User: An arginine on a helix of my target sits between two acidic side chains of an antibody Fv. The target is a nitroreductase family deazaflavin-dependent oxidoreductase from a Chloroflexota bacterium.

Target: MTDSLDMSIRIPPRGTHGAWMPSGRLFRAVTKPFFNRELARLEDPAASEQKLFMGFPVGVVTTVGSRTGQEHKHVLGVFPDGQDVWLLIASNGGAQAHPHWFINIAKNPDKVWLQIAGRRFRVNVESLQGKERDDAYARVAAVGRSYAGYPKKTDREIPVLRLTPAE

Starting Fv: VH: QVQLVQSGAEVKKPGASVKVSCKASGYTSTNSVMHWVRQAPGQGLEWIGYIDPAIGYTYYNQKFKNRVTMTRDTSTSTAYMELSRLRSEDTAVYYCARIEVSLKDDNEEKIIWGQGTTLTVSS VL: DIQMTQSPSSLSASVGDRVTITCKASQSVSLFLTLYLNWYQQKPGKAPKLLIYAASNLQSGVPSRFSGSGSGTDFTLTISPVQAEDFATYYCQQDLFASWTFGAGTKLELK

Backbone model:
Amino acid sequence: MTDSLDMSIRIPPRGTHGAWMPSGRLFRAVTKPFFNRELARLEDPAASEQKLFMGFPVGVVTTVGSRTGQEHKHVLGVFPDGQDVWLLIASNGGAQAHPHWFINIAKNPDKVWLQIAGRRFRVNVESLQGKERDDAYARVAAVGRSYAGYPKKTDREIPVLRLTPAE
Amino acid sequence: QVQLVQSGAEVKKPGASVKVSCKASGYTSTNSVMHWVRQAPGQGLEWIGYIDPAIGYTYYNQKFKNRVTMTRDTSTSTAYMELSRLRSEDTAVYYCARIEVSLKDDNEEKIIWGQGTTLTVSS
Amino acid sequence: DIQMTQSPSSLSASVGDRVTITCKASQSVSLFLTLYLNWYQQKPGKAPKLLIYAASNLQSGVPSRFSGSGSGTDFTLTISPVQAEDFATYYCQQDLFASWTFGAGTKLELK
Repeated sequence: MTDSLDMSIRIPPRGTHGAWMPSGRLFRAVTKPFFNRELARLEDPAASEQKLFMGFPVGVVTTVGSRTGQEHKHVLGVFPDGQDVWLLIASNGGAQAHPHWFINIAKNPDKVWLQIAGRRFRVNVESLQGKERDDAYARVAAVGRSYAGYPKKTDREIPVLRLTPAE
Repeated sequence: QVQLVQSGAEVKKPGASVKVSCKASGYTSTNSVMHWVRQAPGQGLEWIGYIDPAIGYTYYNQKFKNRVTMTRDTSTSTAYMELSRLRSEDTAVYYCARIEVSLKDDNEEKIIWGQGTTLTVSS
Repeated sequence: DIQMTQSPSSLSASVGDRVTITCKASQSVSLFLTLYLNWYQQKPGKAPKLLIYAASNLQSGVPSRFSGSGSGTDFTLTISPVQAEDFATYYCQQDLFASWTFGAGTKLELK
């Protein structure tokens, strides 16, 4: 009991408004082949170089489902924050709801893996708060200009997670 | 308002290197980045890369990746761009441009350009 | 990796004319209904000056005779009426991604 309580990350409230995000069975069916191809490319163990999408590092983040315990893989931008230090931004395009991968991480922060540049490892996760969160977000938004817009579309506090190798 | 002051004009021979500086004065913050852009005579604008001065992270246009190095000195609020193995085609005006993002303000873009540094590469 | 194609490469106009400059991106510069396309003015010997950001928003201090429009991959800058100080080169630029891409420029000359 104590270990699981000590490991939880606070989940900020859902926003009262936010950007509309496409969803539904047809949208997922149309987009699934592109996701699967990108996942296969990123998981290729022969890949020795960091993969970039739109000038940002991209990695495969593995999370554990909050209810089922099942592993889920996500292709996410992973933003540099130092040597072997990365940020995840739970922007969800400025939607009022948090992305599911953030919920998974918040409830099981000790069960998160990152695959990037041919390396796969478990990560320690820190949810940044206050000024530290704001400054980290702003640095990402200064490079990826689309990120500057997401906080303006919703009143949801967008989580910023710092990842460091566990081992 | 932040001002960017660049180092003076340079004349170099092919094969040499040049290091251009860009000093920020006025209020500065750690949540900004510095881009470098060049313009050859009579040509358009060409992006070279950026540096995040808070962490030293750099990302370069592939065209320049093997010849460019961007650095900074946080104590003097100065960014540097070094270009090696110069060729005559590197003759251009080199600009720094600083972006600052405010997440709370209505979204006026805050991009500030240096005055430019002329590089001439000739034998 | 986004190519920005401007047209025309040059344009002659008189003071008082309406001119339109186009910019086409090789892929969408839109994300979640926000457009990441900027317009710059540059005079000889000077750094570029931002005119329009996010496709249609006028930068502070820029006259209302400048306007931007477009969506997806196709964008326009309109100057109406052209004034004497508007003879310059104009560039479109995408900033959706970490890398910047500029159009080749459109030189606006006095007829």

Model: That is target R145, paired with heavy-chain E109 and light-chain D95. Everything said here about structures and binding comes from computational prediction, not measurement. Numbering is sequential along each chain, and residues without a chain label are the target's.

User: The first mutant has light-chain D to Y at position 95 and F to I at position 97, where the originals touch R145 and M54 respectively. Would it bind more weakly or more strongly?

Model: Far more weakly, by prediction. No reliable pose emerges; losing a salt bridge to R145 is a plausible cause.

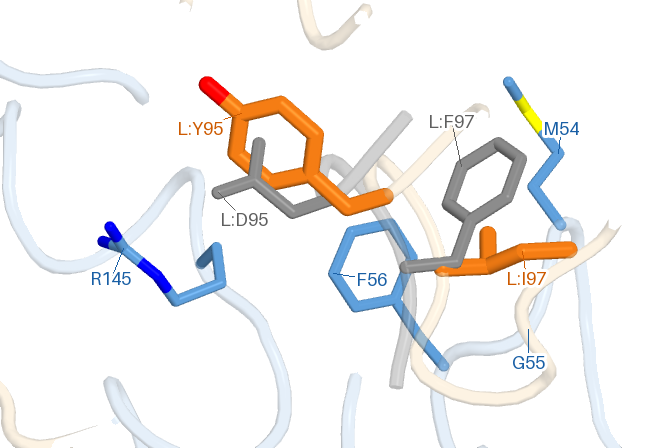
Light-chain D to Y at position 95 and F to I at position 97 appear with M54 and R145, old side chains gray, new orange, target blue. Here and below, any dashes link polar atoms that lie close in one sampled model; only those that persist from model to model count as bonds in the text.

User: Is heavy-chain N to Y at position 31, with light-chain A to H at position 98, likely to strengthen binding? The asparagine touches A138; the alanine meets G55 and F56 and hydrogen-bonds to M54, backbone to backbone.

Model: No, predicted binding weakens. The tyrosine finds no lasting partner, and the histidine reaches P57 but loses the backbone bond. Either loss could matter.

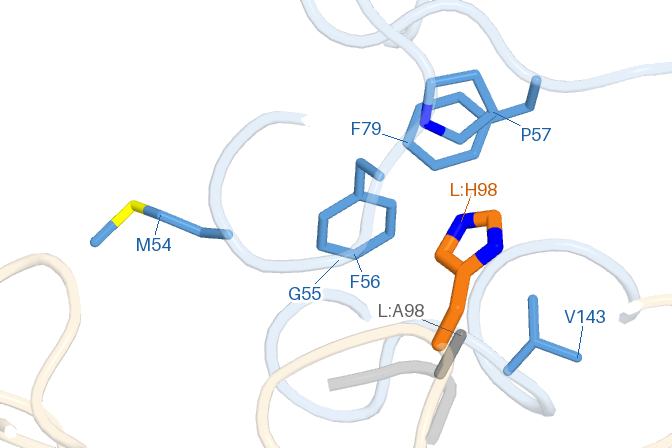
Light-chain A to H at position 98 appears with M54, F56 and P57.

User: Is the interaction reinforced by heavy-chain V to L at position 101, beside A141 and A142, plus light-chain D to N at position 95, beside R145?

Model: No, it is predicted to be badly undermined, with no dependable pose. Asparagine keeps aspartate's shape without its charge, again implicating the salt bridge, though leucine may also crowd the helix.

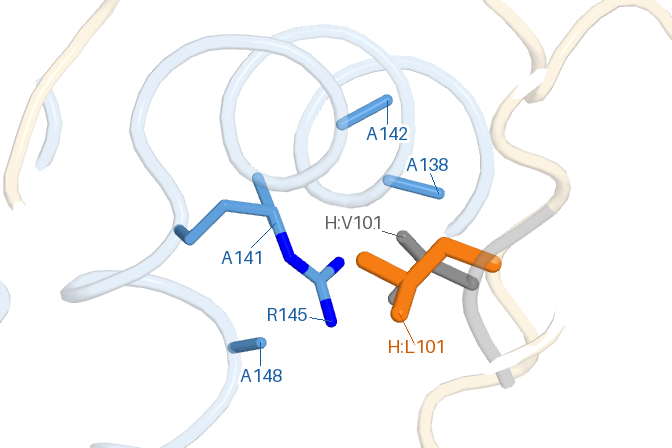
Heavy-chain V to L at position 101 appears with A141 and A142.

User: Is heavy-chain S to E at position 102, with light-chain T to D at position 34, a downgrade? The serine grazes K152; the threonine hydrogen-bonds to K153.

Model: No, a predicted upgrade, and it becomes the working design. The glutamate still only grazes K152, while the aspartate forms a salt bridge with K153. Negative charge probably suits these neighboring lysines.

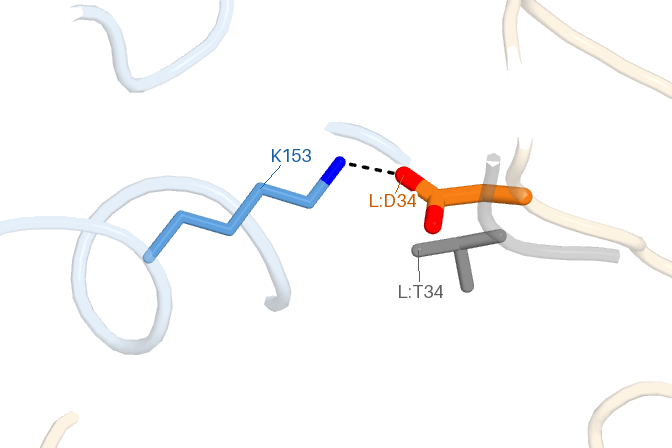
Light-chain T to D at position 34 appears with K153.

User: Heavy-chain N31 now touches D135 and A138, and heavy-chain Y57 rests on P80. Would N to W at position 31 plus Y to G at position 57 bind more weakly or more strongly?

Model: Much more weakly, as modelled. Tryptophan meets A138 and R139, glycine leaves P80, the pose shifts, and heavy-chain D52 loses its salt bridge to R139. Added bulk or lost support could explain the shift.

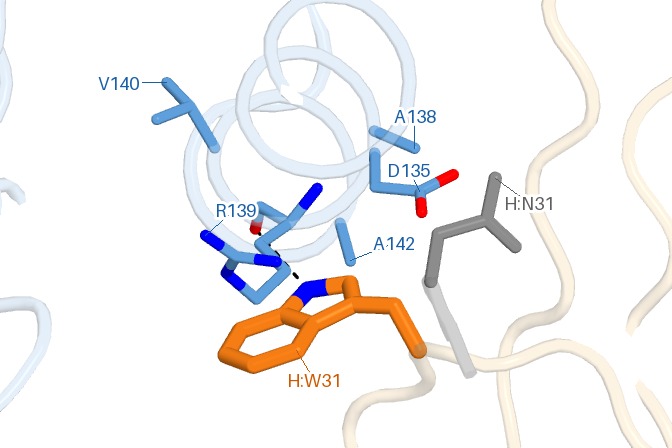
Heavy-chain N to W at position 31 appears with D135, A138 and R139.

User: Does heavy-chain L to F at position 103, with light-chain F to M at position 32, strengthen binding? The leucine contacts Y137 and A138, the original phenylalanine M21 and P22.

Model: No, the prediction is neutral, so the working design stays. The new ring adds A141 and P151, while methionine keeps only M21. Gain and loss may cancel.

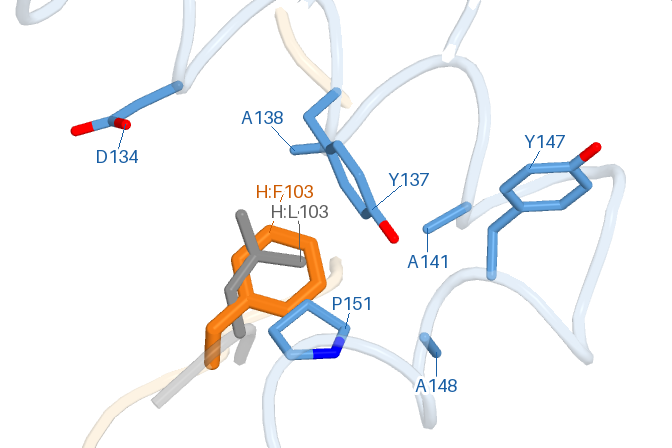
Heavy-chain L to F at position 103 appears with Y137, A141 and P151.

User: Is the interaction reinforced by heavy-chain D to V at position 52 and light-chain A to L at position 98? These replace the partners of R139 and the M54 backbone.

Model: No, it is computed to be severely undermined. Without a trustworthy pose, lost charge pairing and crowding near M54 are only guesses.

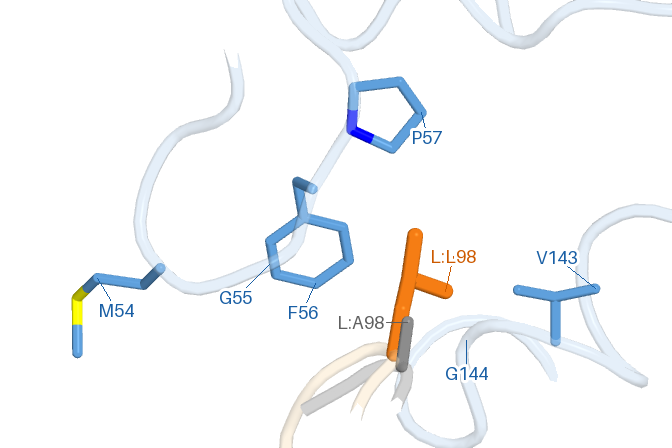
Light-chain A to L at position 98 appears with M54, G55 and F56.

User: Should heavy-chain I to L at position 55 plus D to M at position 105 count as a downgrade? The isoleucine lies against P80 and D81; the aspartate has no stable contact.

Model: Yes, a large predicted downgrade. Leucine keeps only D81, methionine stays unengaged, and the R139 salt bridge disappears. Isoleucine's branching may help seat this loop.

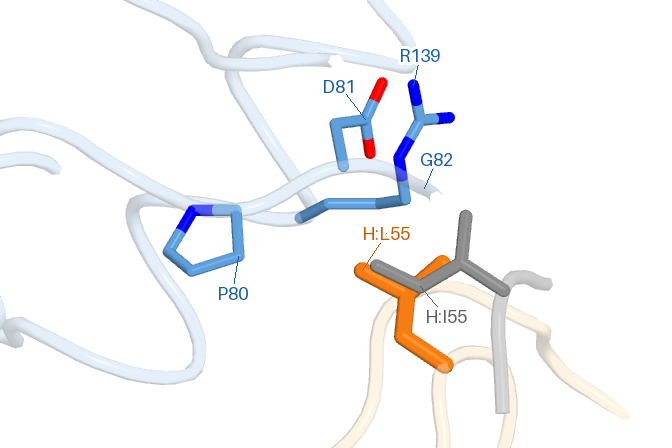
Heavy-chain I to L at position 55 appears with P80, D81 and R139.

User: Take heavy-chain A to S at position 54, which brushes R139, and light-chain D to T at position 34, which pairs with K153. Weaker or stronger?

Model: Far weaker, the predictions suggest. Serine still only brushes R139, and threonine trades the salt bridge for a hydrogen bond. That supports a preference for charge opposite K153, although serine may share the blame.

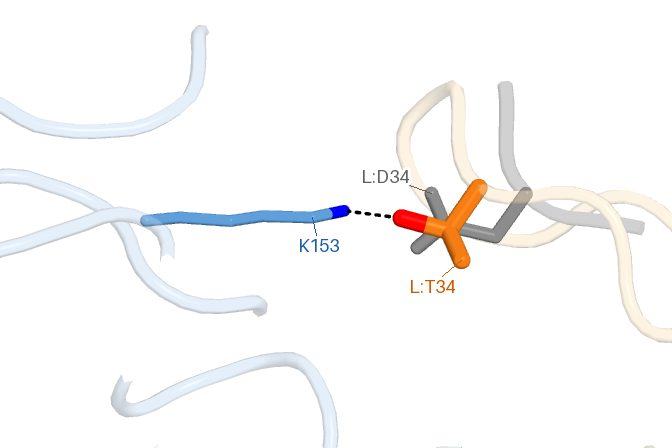
Light-chain D to T at position 34 appears with K153.

User: Are light-chain F to W at position 97 and A to M at position 98 likely to strengthen binding? The originals cover M54, G55 and F56.

Model: No, expected binding falls sharply. The larger pair also reaches F53, P57, F79 and V143, but the M54 backbone bond is gone. Bulk may hold the backbones apart, costing more than the extra packing returns.

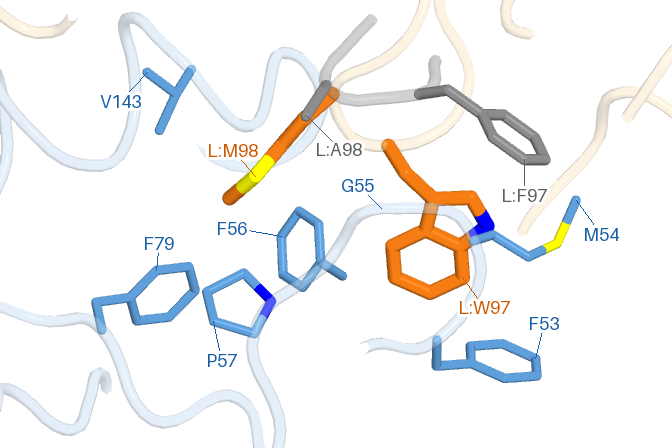
Light-chain F to W at position 97 and A to M at position 98 appear with F53, M54 and F56.

User: Do heavy-chain V to A at position 33 and N to V at position 107 reinforce the interaction? The old valine touches A142 and V143; the asparagine holds nothing consistently.

Model: Yes, it is reinforced in the prediction, and both mutations join the working design. Alanine keeps A142, and the new valine nestles against A148, P151 and K152. That nonpolar contact may help, as may a closer fit to the helix, where neighboring binder residues gain contacts.

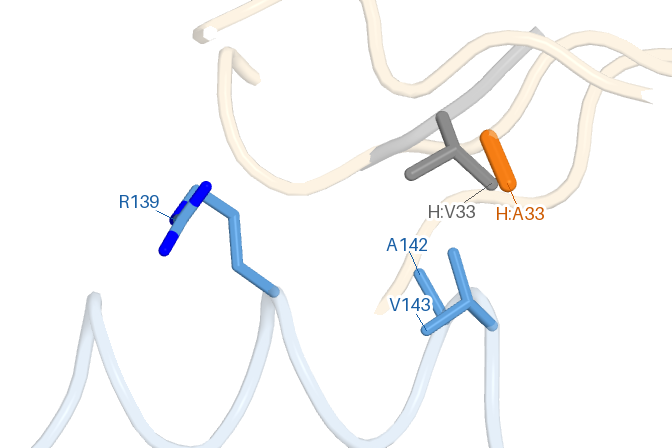
Heavy-chain V to A at position 33 appears with A142 and V143.

User: Is heavy-chain L to H at position 103 plus E to Y at position 109 a downgrade? The leucine now touches D134, Y137 and P151; the glutamate pairs with R145 and touches A148.

Model: Yes, a steep one, as computed. Histidine retains only D134, and tyrosine leans on R145 without a salt bridge. Lost packing and lost charge could both contribute.

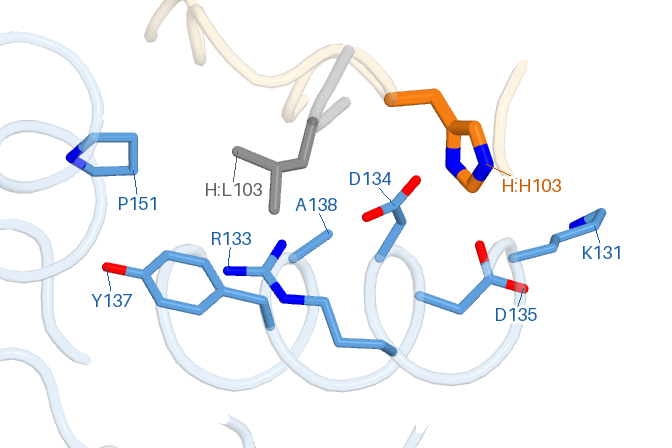
Heavy-chain L to H at position 103 appears with D134, Y137 and P151.

User: Would heavy-chain D to V at position 52, opposite R139, with light-chain Y to F at position 36, against S146, bind more weakly or more strongly?

Model: More weakly, in the model. Phenylalanine keeps S146 and adds R145, while valine merely skims V143. The missing R139 salt bridge seems the likelier cause.

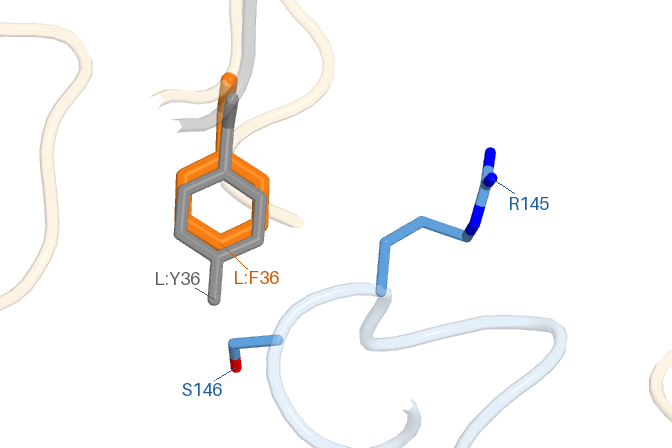
Light-chain Y to F at position 36 appears with R145 and S146.

User: Does the same replacement of R139's partner strengthen binding alongside light-chain S to E at position 99, where serine makes no regular contact?

Model: No, predicted binding drops. Glutamate engages nothing, and valine again skims V143. Every mutant lacking this aspartate fares worse, suggesting it matters, though it is never changed alone.

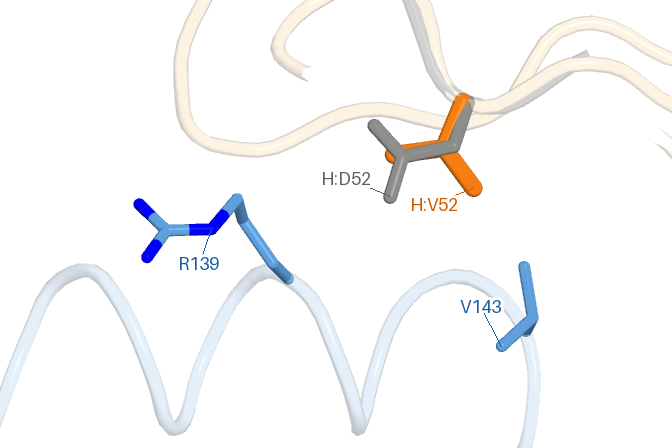
Heavy-chain D to V at position 52 appears with R139 and V143.

User: Is the interaction reinforced by heavy-chain V to Y at position 107 and light-chain L to V at position 96? The old valine contacts A148, P151 and K152, the leucine M54.

Model: No, it is predicted to be greatly undermined. Tyrosine meets Y137 and P151 instead, the new valine leaves M54, and light-chain A98 loses its backbone bond. Either size change might unseat the loops.

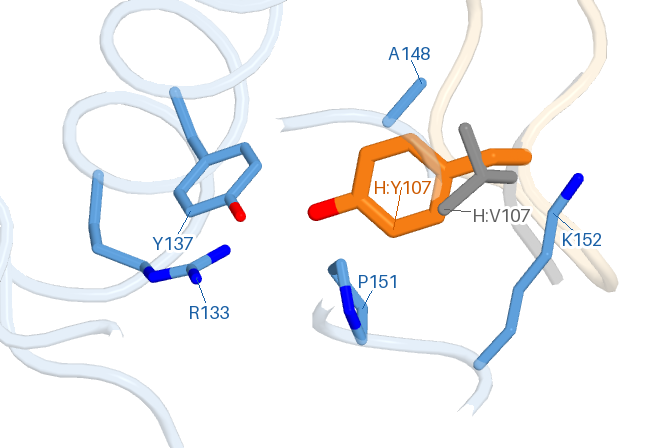
Heavy-chain V to Y at position 107 appears with Y137, A148 and P151.

User: Which design comes out best, and what does this target want?

Model: The working design, predicted to bind far better than the start. It carries heavy-chain V to A at position 33, S to E at position 102 and N to V at position 107, plus light-chain T to D at position 34. They arrive in pairs, so individual credit is uncertain.

Final Fv: VH: QVQLVQSGAEVKKPGASVKVSCKASGYTSTNSAMHWVRQAPGQGLEWIGYIDPAIGYTYYNQKFKNRVTMTRDTSTSTAYMELSRLRSEDTAVYYCARIEVELKDDVEEKIIWGQGTTLTVSS VL: DIQMTQSPSSLSASVGDRVTITCKASQSVSLFLDLYLNWYQQKPGKAPKLLIYAASNLQSGVPSRFSGSGSGTDFTLTISPVQAEDFATYYCQQDLFASWTFGAGTKLELK

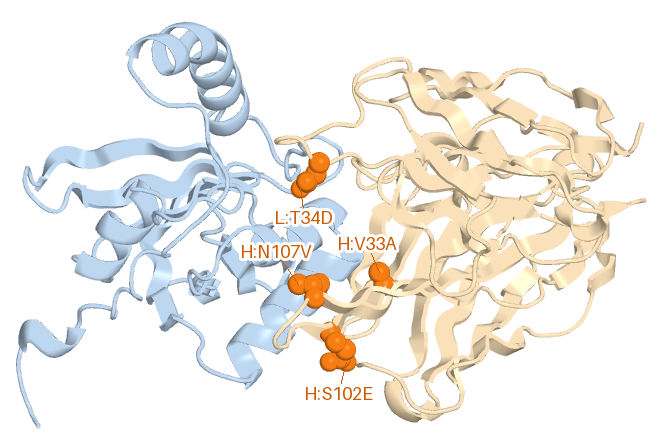
The final complex shows the target pale blue, the binder pale orange and the changed side chains as orange spheres.

The predictions favor acidic side chains facing the target's positive charges: heavy-chain E109 and light-chain D95 at R145, heavy-chain D52 at R139, and light-chain D34 at K153. They favor small to medium nonpolar residues along the helices, at heavy-chain A33, V101, L103 and V107, with heavy-chain I55 and Y57 covering P80. Around M54, they favor hydrophobic light-chain L96 and F97 beside a small light-chain A98 that preserves the backbone hydrogen bond. They disfavor removing those charges, or adding bulk that gains contacts at the expense of that bond.